The target is a DUF3368 domain-containing protein from Cyanophyceae, and the sequence shown may be only one domain of it. The binder is a minibinder, a single small chain of 87 residues.

Target sequence: MIVVSDTSPICYLLLIGEIKLLPQLYGQVLIPRIVQQELSDERSPIAVKNWIEKPPQWLIIQDVTVPVDKDLEPLDAGEKAAIILALQERANLIIIDETLGRKVARNKGLRVISCSVEYLHFGGRKAEGSGSCLRSIP

Starting binder sequence: QRRRLSSREKLLLLFNMFLEMAFPDDEDDEPKIEELAKKFSKMSPKEQIKFFMRMMKKAPPEEREEFRRFEKLMIKMLEEELEEEEQ

A model of the two together, with the target as the first chain:
């Protein structure tokens, strides 16, 4: 099973202490190098930066070849790279939380999941603070 | 400081990830996923086991190996919840 992740799902799972679900469910997870760079940004939460400094063996970091593609144009760099990597590797699954990125990935034939749990009521009816890593990385 | 999820919150997270994998079409399936997740969250552990096993039987045969990893984790977490309630 080949699974690719964007930045926000990894940040979210790290901040709630559940990053180990990824290898338990999928064995290995691929990220583009741009996503690694976003996780290691100085403005990322310290727990996230410390974790990515010594990436676990199950996290596979790969470079991507960036095509010209109008469908990807409105997405941020991490989302573009994650979708490109998933298409390049013929991934079974891509993990993206942001609505537009999920829609674009789905339209390109990828199976999409999210780690957002708003309707599961973690700490209330809305899961506050999930995905905040993306907003900390310009 | 890392924020830790309770055993029940971990179970709900895992179940949501399973539902999104089982129902891949967000536009048509999102209301169903949300409804099922709410229903699951209100069940007792015994009810949750029955509900999850019923959902697994509906999974397409070609995807069952992918779902077995979810099954192992879900059943383990549900059994741990059930033991805690019986005390």
């Amino acid at each position: 099973m080949i699974v690719v992740s964007d930045t926000s799902p990894i940040c979210y799972l790290l901040l709630i202490g559940e990053i180990k679900l990824l290898p338990q469910l999928y064995g290995q997870v691929l990220i583009p190098r741009i996503v690694q760079q976003e996780l290691s940004d100085e403005r990322s939460p310290i727990a996230v930066k410390n974790w990515i400094e010594k990436p676990p063996q199950w996290l596979i970091i790969q470079d991507v070849t960036v095509p010209v593609d109008k469908d990807l144009e409105p997405l941020d760099a991490g989302e573009k790279a994650a979708i490109i990597l998933a298409l390049q590797e013929r991934a079974n699954l891509i993990i993206i939380d942001e609505t537009l990125g999920r829609k674009v990935a789905r339209n390109k034939g990828l199976r999409v999941i999210s780690c957002s749990v708003e309707y599961l009521h973690f700490g209330g009816r809305k899961a506050e603070g999930s995905g905040s890593c993306l907003r900390s990385i310009p | 400081q890392r924020r830790r999820l309770s055993s029940r919150e971990k179970l709900l997270l895992l179940f949501n990830m399973f539902l999104e994998m089982a129902f891949p079409d967000d536009e048509d399936d999102e209301p169903k996923i949300e409804e099922l997740a709410k229903k699951f969250s209100k069940m007792s552990p015994k009810e949750q086991i029955k509900f999850f096993m019923r959902m697994m039987k509906k999974a397409p045969p070609e995807e069952r190996e992918e779902f077995r990893r979810f099954e192992k984790l879900m059943i383990k977490m549900l059994e741990e919840e059930l033991e805690e309630e019986e005390q």

The site on the target combines two kinds of surface. One is apolar, formed by helix residues such as Leu13, Ile16, Leu21 and Leu25, with Tyr26 beside them and Met1 and Leu93 nearby. The other is a run of loop residues from Arg111 to Phe122, where Val112, Ile113 and Leu120 mix with polar Ser114 and Tyr119. Charge is scattered around both: Arg102, Arg106, Arg111 and Arg125 are positive, Glu18 and Glu118 negative. Every structure and every outcome described here is computed, and none has been measured in a laboratory.

The first design makes two changes to the binder, Arg3Ala in its opening loop and Glu20Asp in helix 1. The starting binder's predicted placement is too uncertain to say what either old residue touches. Basically, Arg3Ala with Glu20Asp is predicted to push binding nowhere, and the start remains the current lead. The placement stays uncertain, so no contact can be credited to Ala3 or Asp20, and the contacts offer no explanation.

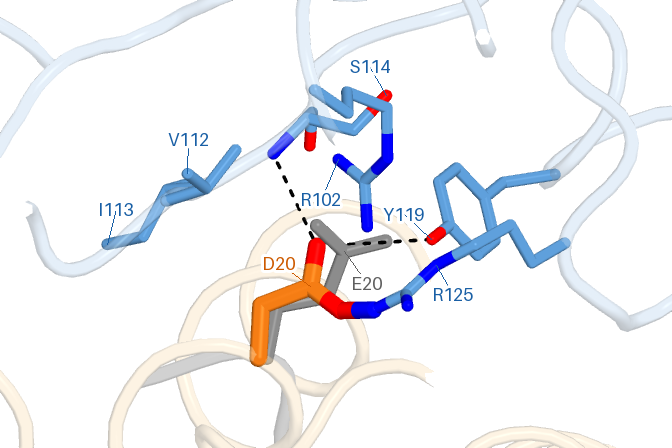
Glu20Asp in close-up, with the old side chain gray, the new one orange, and target residues Arg102, Val112, Ile113, Ser114, Tyr119 and Arg125 blue. Throughout, dashed lines are the polar contacts of just the one model drawn; a bond that most other predictions lack is treated as absent in the text.

The next design changes two acids in helix 1, Glu9Asp and Glu20Gln, again from a binder whose contacts cannot be read. The predicted outcome of the pair for engagement of the target is an improvement, and this becomes the current lead. Now contacts can be read: Asp9 lies against target Phe122, while Gln20 rests on Ile113 and its side chain hydrogen bonds to the backbone of Ser114. A likely reason is that a neutral amide can make that bond without placing a full charge beside Ile113, though the two changes are not separated.

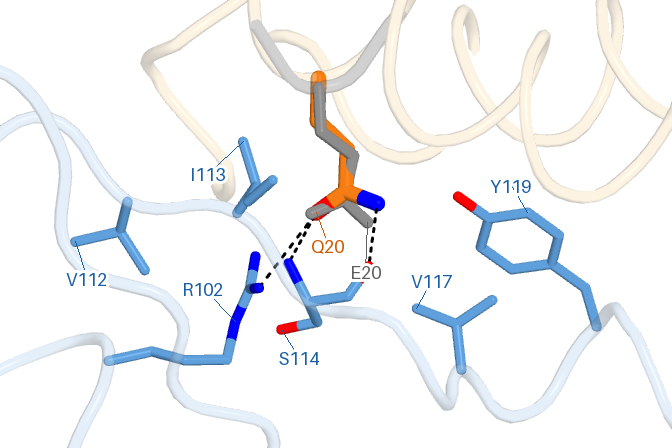
Glu20Gln in close-up, near target residues Arg102, Val112, Ile113, Ser114, Val117 and Tyr119.

In helix 4, Arg69Trp and Leu73Arg replace two binder residues that both lean on target Leu25. Engineered into the current lead, the double mutation is predicted to loosen binding to the target, so the lead stands. The whole binder shifts. Trp69 now meets Leu21 and Gln24, and Arg73 forms a salt bridge with Glu18, but binder Lys10 loses its own salt bridge to that same glutamate. The new charge pair may simply replace the old one, while Leu25 loses both of its former partners.

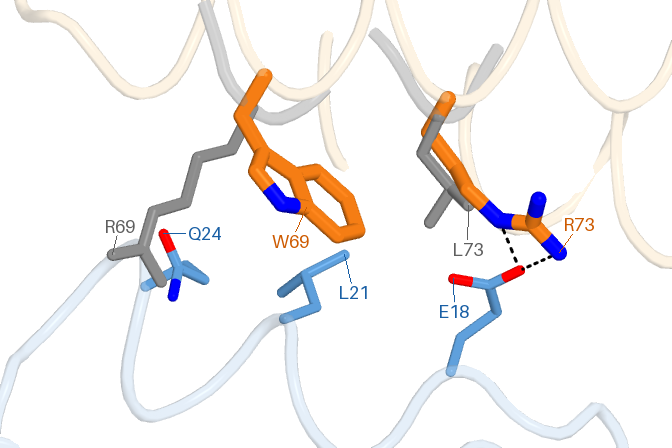
Arg69Trp and Leu73Arg, with the old binder laid onto the new pose, near target residues Glu18, Leu21 and Gln24.

Another design pairs Asp26Pro in helix 2 with Phe70Tyr in helix 4. Asp26 forms salt bridges with target Arg102 and Arg106, and Phe70 sits on Leu25. The Pro26, Tyr70 form of the binder is predicted to grip the target more tightly and becomes the current lead. Pro26 is only marginally close to Val112, but neighboring Glu27 takes over both arginines. Tyr70 keeps Leu25 and adds Tyr26, both by packing and by a hydrogen bond. Tyrosine probably helps by adding a polar group while keeping the aromatic ring, though Pro26 may share the credit.

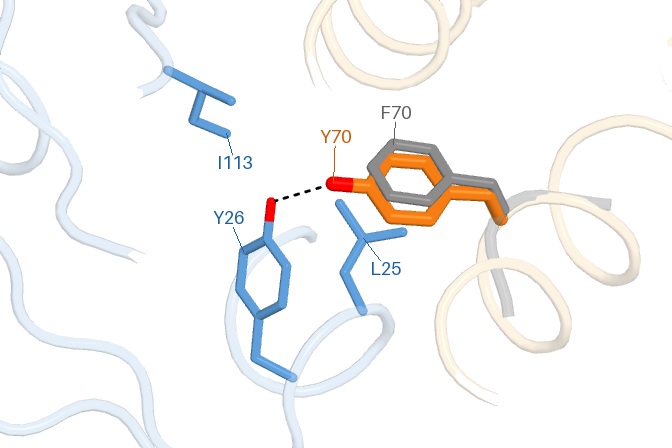
Phe70Tyr in close-up, near target residues Leu25, Tyr26 and Ile113.

Two changes in helix 4 come next, Glu66Tyr and Tyr70Met. Glu66 rests on target Met1 and forms a salt bridge with Arg111; Tyr70 has the contacts just described. Basically, this pair is predicted to push binding downward, and the lead is kept. Tyr66 gains packing on Leu25 and Tyr26 beside Met1, but Met70 retains only Leu25. Binder Glu27 also loses both arginines. The likely cost is polar: the added apolar contact comes with the loss of charge pairs and a hydrogen bond.

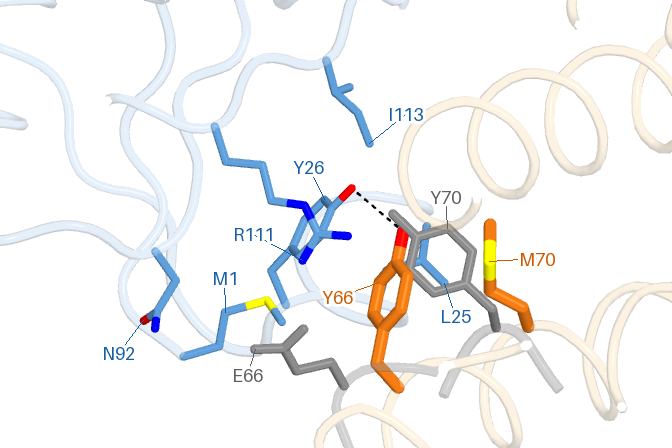
Glu66Tyr and Tyr70Met in close-up, near target residues Met1, Leu25, Tyr26, Asn92, Arg111 and Ile113.

Asp9Tyr and Glu34Leu are tried together. Asp9 touches target Phe122, and Glu34, in helix 2, covers Tyr119. The predicted outcome of the two changes for engagement of the target is a loss, and the current lead is unchanged. Tyr9 still meets Phe122, but Leu34 is left at the edge of Tyr119. Nearby, binder Leu5 loses Ile16 and Phe122, and Leu13 loses Glu18. The bulk of Tyr9 may crowd these neighbors, although Leu34 could contribute too.

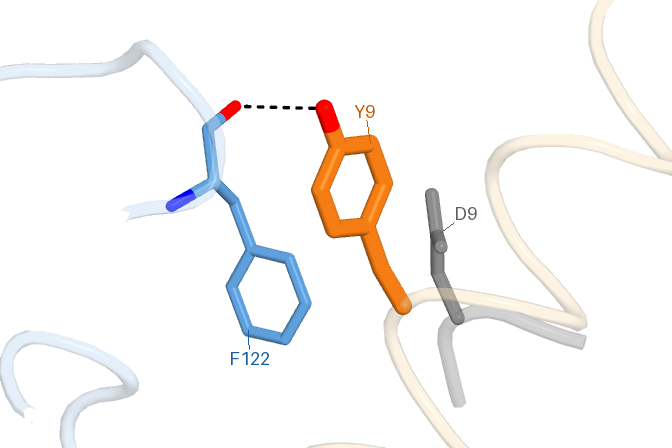
Asp9Tyr in close-up, near target residue Phe122.

The following design carries Met21Leu in helix 1 and Glu34Ile in helix 2. Met21 packs against target Leu93, Arg111 and Ile113, and its backbone hydrogen bonds to Arg111; Glu34 again covers Tyr119. Engineered into the current lead, the two mutations are predicted to preserve binding to the target, and the lead is retained. Leu21 keeps Ile113 and the backbone bond but loses the other packing, while Ile34 holds on to Tyr119. Binder Glu27 loses its two salt bridges as Pro24 gains a backbone bond to Arg106, so gains and losses may roughly cancel.

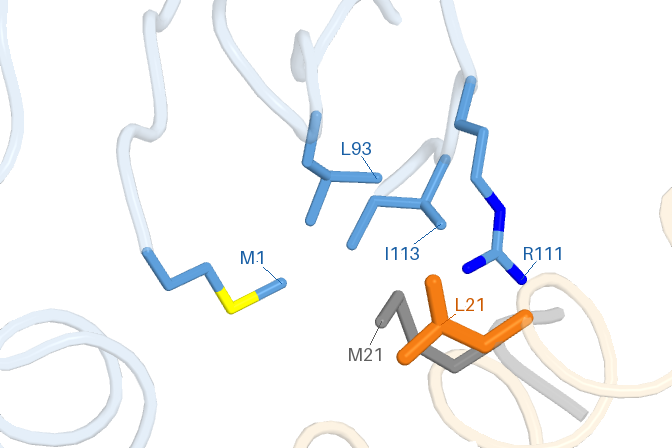
Met21Leu in close-up, near target residues Met1, Leu93, Arg111 and Ile113.

Glu27Tyr and Glu30Ala remove two acids from helix 2. Glu27 pairs with target Arg102 and Arg106, and Glu30 lies against Tyr119. The Tyr27, Ala30 form of the binder is predicted to grip the target less tightly, leaving the lead in place. Tyr27 still packs on Arg106, and Ala30 still reaches Tyr119. However, binder Asn16 loses its hydrogen bond to Tyr119, and Leu12 loses Leu120. An uncharged tyrosine cannot form salt bridges with the arginines, which is a likely part of the loss.

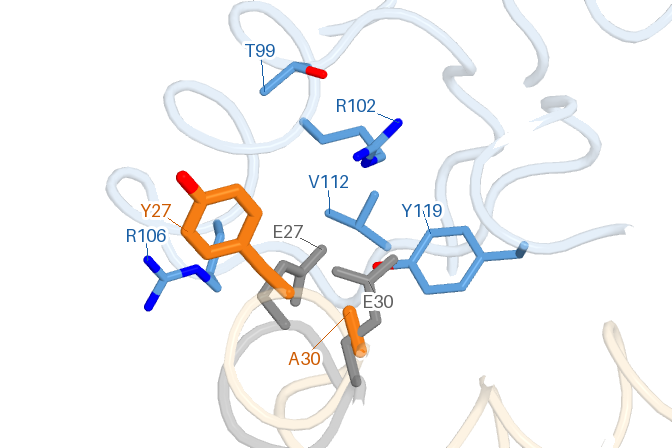
Glu27Tyr and Glu30Ala in close-up, near target residues Thr99, Arg102, Arg106, Val112 and Tyr119.

Helix 1 is changed at two contact positions, Leu12Gln and Asn16Glu. Leu12 packs on target Leu120 and Phe122; Asn16 hydrogen bonds to Tyr119 and lies over Tyr119 and Leu120. Basically, Leu12Gln with Asn16Glu is predicted to push binding downward, and the design is set aside. Gln12 keeps only Phe122, and Glu16 stays loosely near Leu120 and Phe122 without its bond to Tyr119. More polar or charged side chains probably suit this apolar stretch poorly, but the design does not show which change matters more.

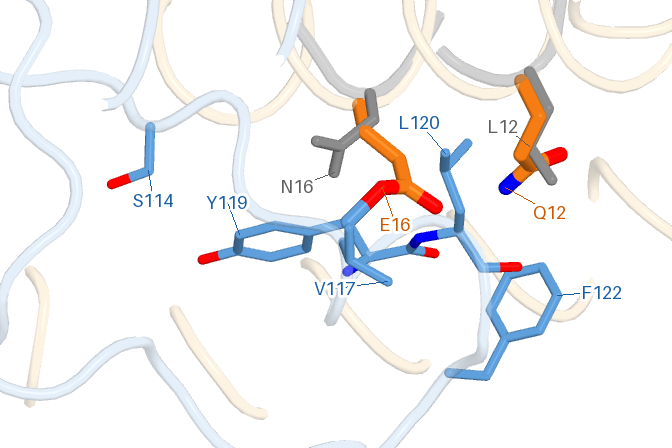
Leu12Gln and Asn16Glu in close-up, near target residues Ser114, Val117, Tyr119, Leu120 and Phe122.

Positions 21 and 34 are changed again, now as Met21Phe and Glu34Arg, from the same contacts on Leu93, Arg111, Ile113 and Tyr119 of the target. The predicted outcome of this pair for engagement of the target is an improvement, and it becomes the current lead. Phe21 packs on Met1 and Arg111 and keeps its backbone bond to Arg111; Arg34 still covers Tyr119. Binder Met17 gains Ile113, while Glu66 loses its salt bridge to Arg111. An aromatic ring can pack well on both an apolar side chain and an arginine, which may favor Phe21, but Arg34 arrives with it.

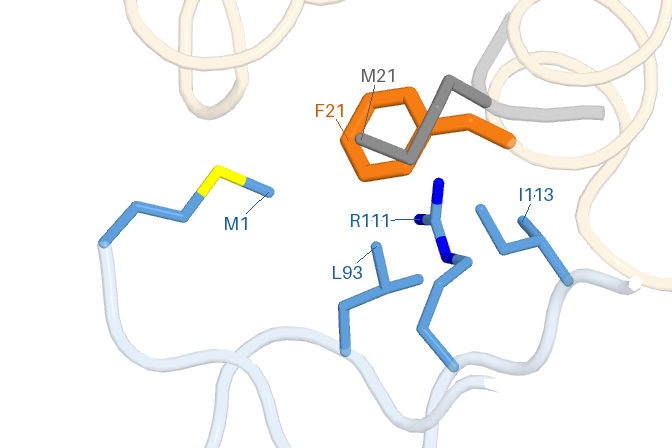
Met21Phe in close-up, near target residues Met1, Leu93, Arg111 and Ile113.

Arg2Leu in the opening loop is combined with Leu14Val in helix 1. Arg2 is only marginally near target Leu15, while Leu14 packs on Leu25. Engineered into the current lead, the two mutations are predicted to tighten binding to the target, and they are carried forward. Leu2 makes no substantial contact, and Val14 moves to Leu21. Binder Ile33 gains Tyr119 and Arg69 regains Leu25, but Leu12 loses Leu120 and Met17 loses Cys115. With such a mixed exchange, the contacts do not clearly explain the gain.

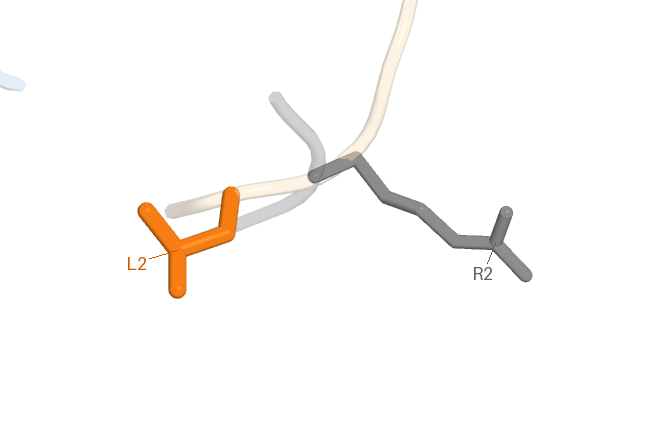
Arg2Leu in close-up, with no target residue close enough to be drawn.

A further design has Gln1Tyr and Gln20Glu. Gln1 has no lasting contact with the target; Gln20 has its place on Ile113 and its bond to the Ser114 backbone. The Tyr1, Glu20 form of the binder is predicted to grip the target less tightly, so the lead holds. Glu20 actually keeps those contacts and adds a salt bridge to Arg102 and a bond to the Ser114 side chain. Elsewhere, binder Leu5, Asp9 and Leu13 all lose Phe122. The loss may lie there, since the contacts at position 20 alone would not suggest it.

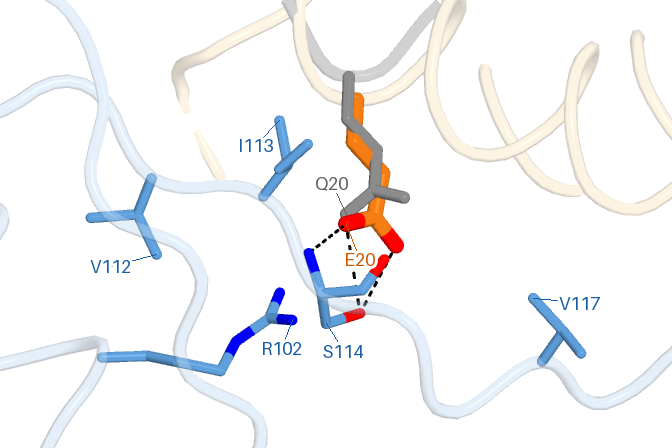
Gln20Glu in close-up, near target residues Arg102, Val112, Ile113, Ser114 and Val117.

Met56Phe in helix 3 is joined by Glu66Phe in helix 4. Met56 has no steady contact with the target, and Glu66 now rests on Met1. Basically, this pair is predicted to push binding downward, and the lead does not change. Phe56 still touches nothing steadily. Phe66 reaches Met1, Val3, Tyr26, Asn92 and Leu93, yet binder Phe21 loses Met1 and Asn16 loses Tyr119 entirely. The large ring may gain its own contacts at its neighbors' expense.

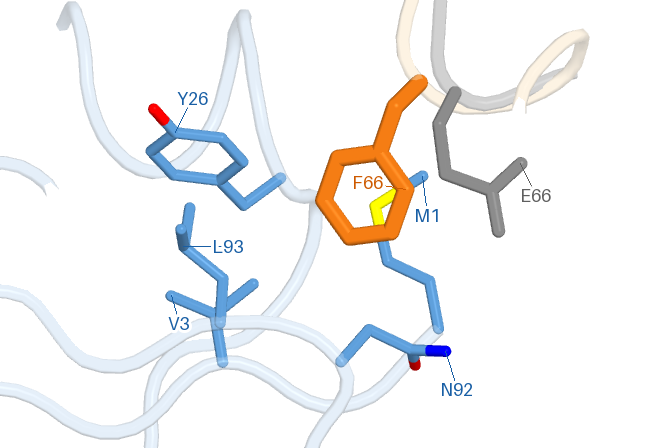
Glu66Phe in close-up, near target residues Met1, Val3, Tyr26, Asn92 and Leu93.

Glu66Phe appears again, this time with Gln1Leu, and the old residues have the same contacts as before. The predicted outcome of the two changes for engagement of the target is a loss, and the current lead remains. Leu1 comes only marginally near target Leu15. Phe66 meets Met1 and Asn92, while binder Asn16 again loses Tyr119 and Leu5 loses Phe122. The repeated loss at Asn16 is consistent with a bulky ring at 66 disturbing the fit, though each test has a second change.

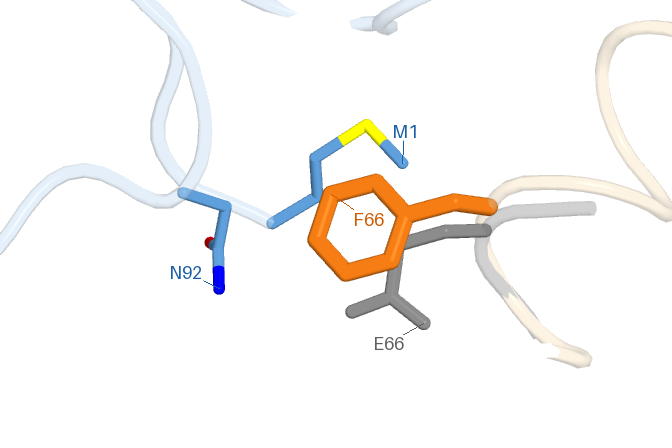
Glu66Phe in close-up, near target residues Met1 and Asn92.

Gln1Met is paired with Arg34Glu. Gln1 has no steady contact, and Arg34 now forms a salt bridge with target Glu118 while covering Tyr119. Engineered into the current lead, the two mutations are predicted to preserve binding to the target, and the lead is kept. Met1 of the binder also finds no steady contact. Glu34 retains Tyr119 but cannot pair with the like-charged Glu118; binder Leu12 gains Leu120, which may offset that loss.

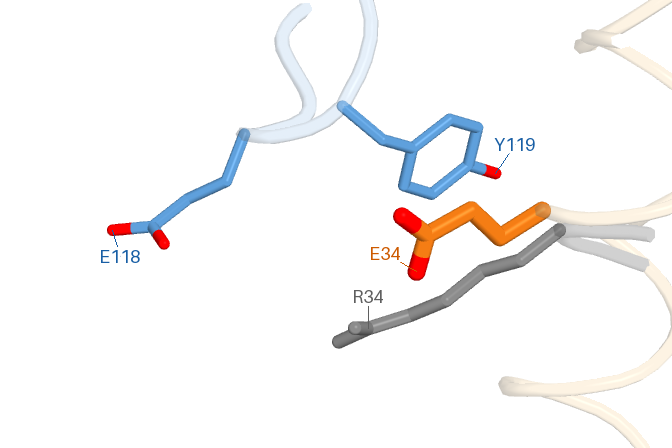
Arg34Glu in close-up, near target residues Glu118 and Tyr119.

Val14Leu and Glu63Ser come together in the next design. Val14 packs on target Leu21, and Glu63, in a loop, forms a salt bridge with Arg111. The Leu14, Ser63 form of the binder is predicted to grip the target far less tightly, and it is not carried forward. Leu14 turns back to Leu25, Ser63 touches nothing steadily, and binder Ile33 loses Tyr119. Losing the charge pair with Arg111 is a likely contributor, but the contacts do not account for so large a drop.

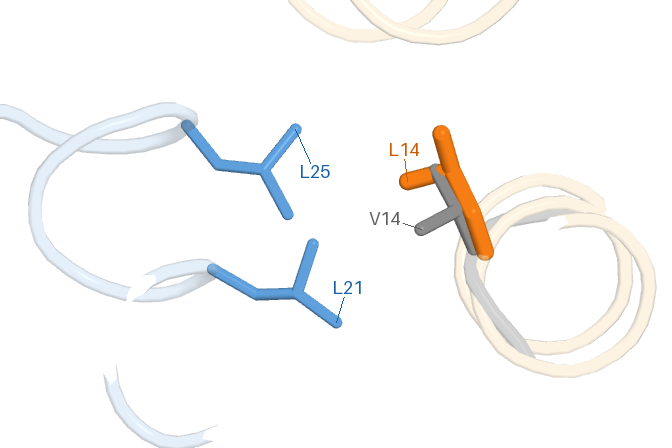
Val14Leu in close-up, near target residues Leu21 and Leu25.

Phe21Met returns position 21 to methionine, alongside Pro26Gly. Phe21 packs on target Met1, Leu93 and Arg111 and makes its backbone bond to Arg111; Pro26 lies against Arg106. Basically, these changes are predicted to push binding downward, and the lead stays. Met21 covers Leu93, Arg111 and Ile113 but loses Met1 and the backbone bond, while Gly26 has little hold on Arg106. Two salt bridges appear, from binder Glu30 to Arg102 and Glu66 to Arg111, but evidently do not compensate. Glycine's lack of a side chain probably explains the weaker contact at 26.

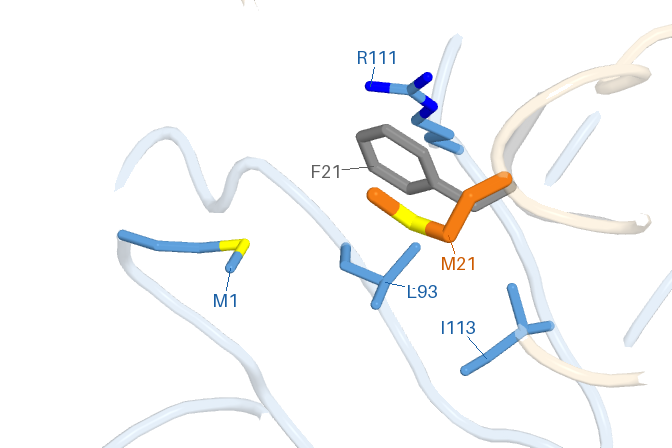
Phe21Met in close-up, near target residues Met1, Leu93, Arg111 and Ile113.

Leu5Gln and Gln20Leu exchange an apolar and a polar residue. Leu5 packs on target Ile16, Glu18 and Phe122; Gln20 keeps Ile113 and the Ser114 backbone bond. The predicted outcome of the exchange for engagement of the target is a large loss, and the lead is unchanged. The binder shifts. Gln5 makes no steady contact, and Leu20 packs on Ser114, Val117 and Leu120 without the hydrogen bond. Asn16 also loses Tyr119. Each side chain now seems mismatched in polarity to its old surroundings, though the shares cannot be divided.

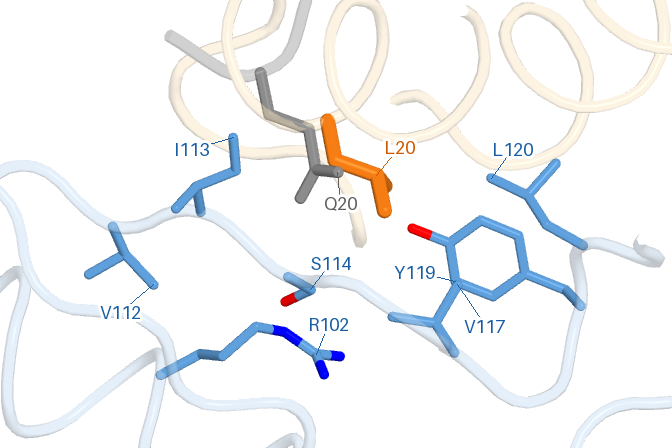
Gln20Leu in close-up, near target residues Arg102, Val112, Ile113, Ser114, Val117, Tyr119 and Leu120.

The overall best is the design that brought in Leu2 and Val14, on top of Asp9, Gln20, Pro26, Tyr70, Phe21 and Arg34. It is predicted to bind far better than the start, with a confidently modelled interface.

Final binder sequence: QLRRLSSRDKLLLVFNMFLQFAFPDPEDDEPKIRELAKKFSKMSPKEQIKFFMRMMKKAPPEEREEFRRYEKLMIKMLEEELEEEEQ

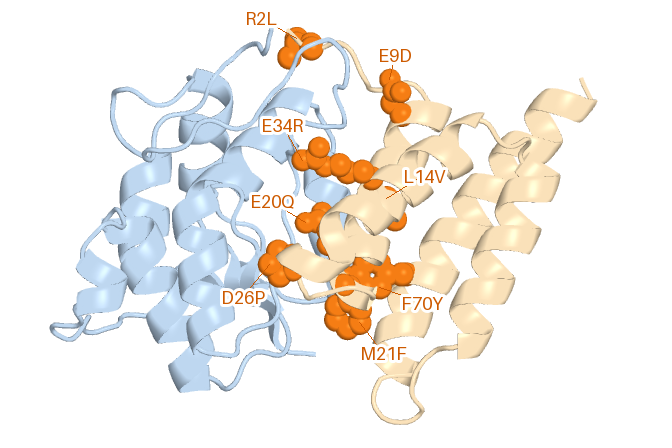
The whole final complex, with the target pale blue, the binder pale orange, and the side chains that differ from the start shown as orange spheres.

What the predictions favor for this target is an apolar helix 1 with a few well-placed polar groups. Leu5, Leu12 and Leu13 cover the area around Phe122, and glutamine at 5 or 12 appears only in weaker designs. Val14 and Met17 fill in toward Leu21, Leu25 and Ile113. Asn16 suits Tyr119, and Gln20 suits the Ser114 backbone; leucine or glutamate at 20 accompanies a loss, always with another change. At 21, an aromatic ring is favored over methionine, again with partners.

In helix 4, the favored set is Glu66, Arg69, Tyr70 and Leu73, which together serve Met1, Leu25 and Tyr26. Aromatic residues at 66 add contacts, yet every design carrying one is predicted to be weaker. Acids also have a place near the target's arginines, as Glu63 has beside Arg111. Position 34 is more forgiving: arginine can pair with Glu118, but glutamate in its place, tested with Met1, costs nothing overall.

The broader caution is to avoid judging a change by its own new contacts. Bulky or mismatched side chains here often coincide with losses elsewhere, especially at Phe122 and Tyr119. Because changes came in pairs, these preferences are best held as working guides, to be tested one position at a time.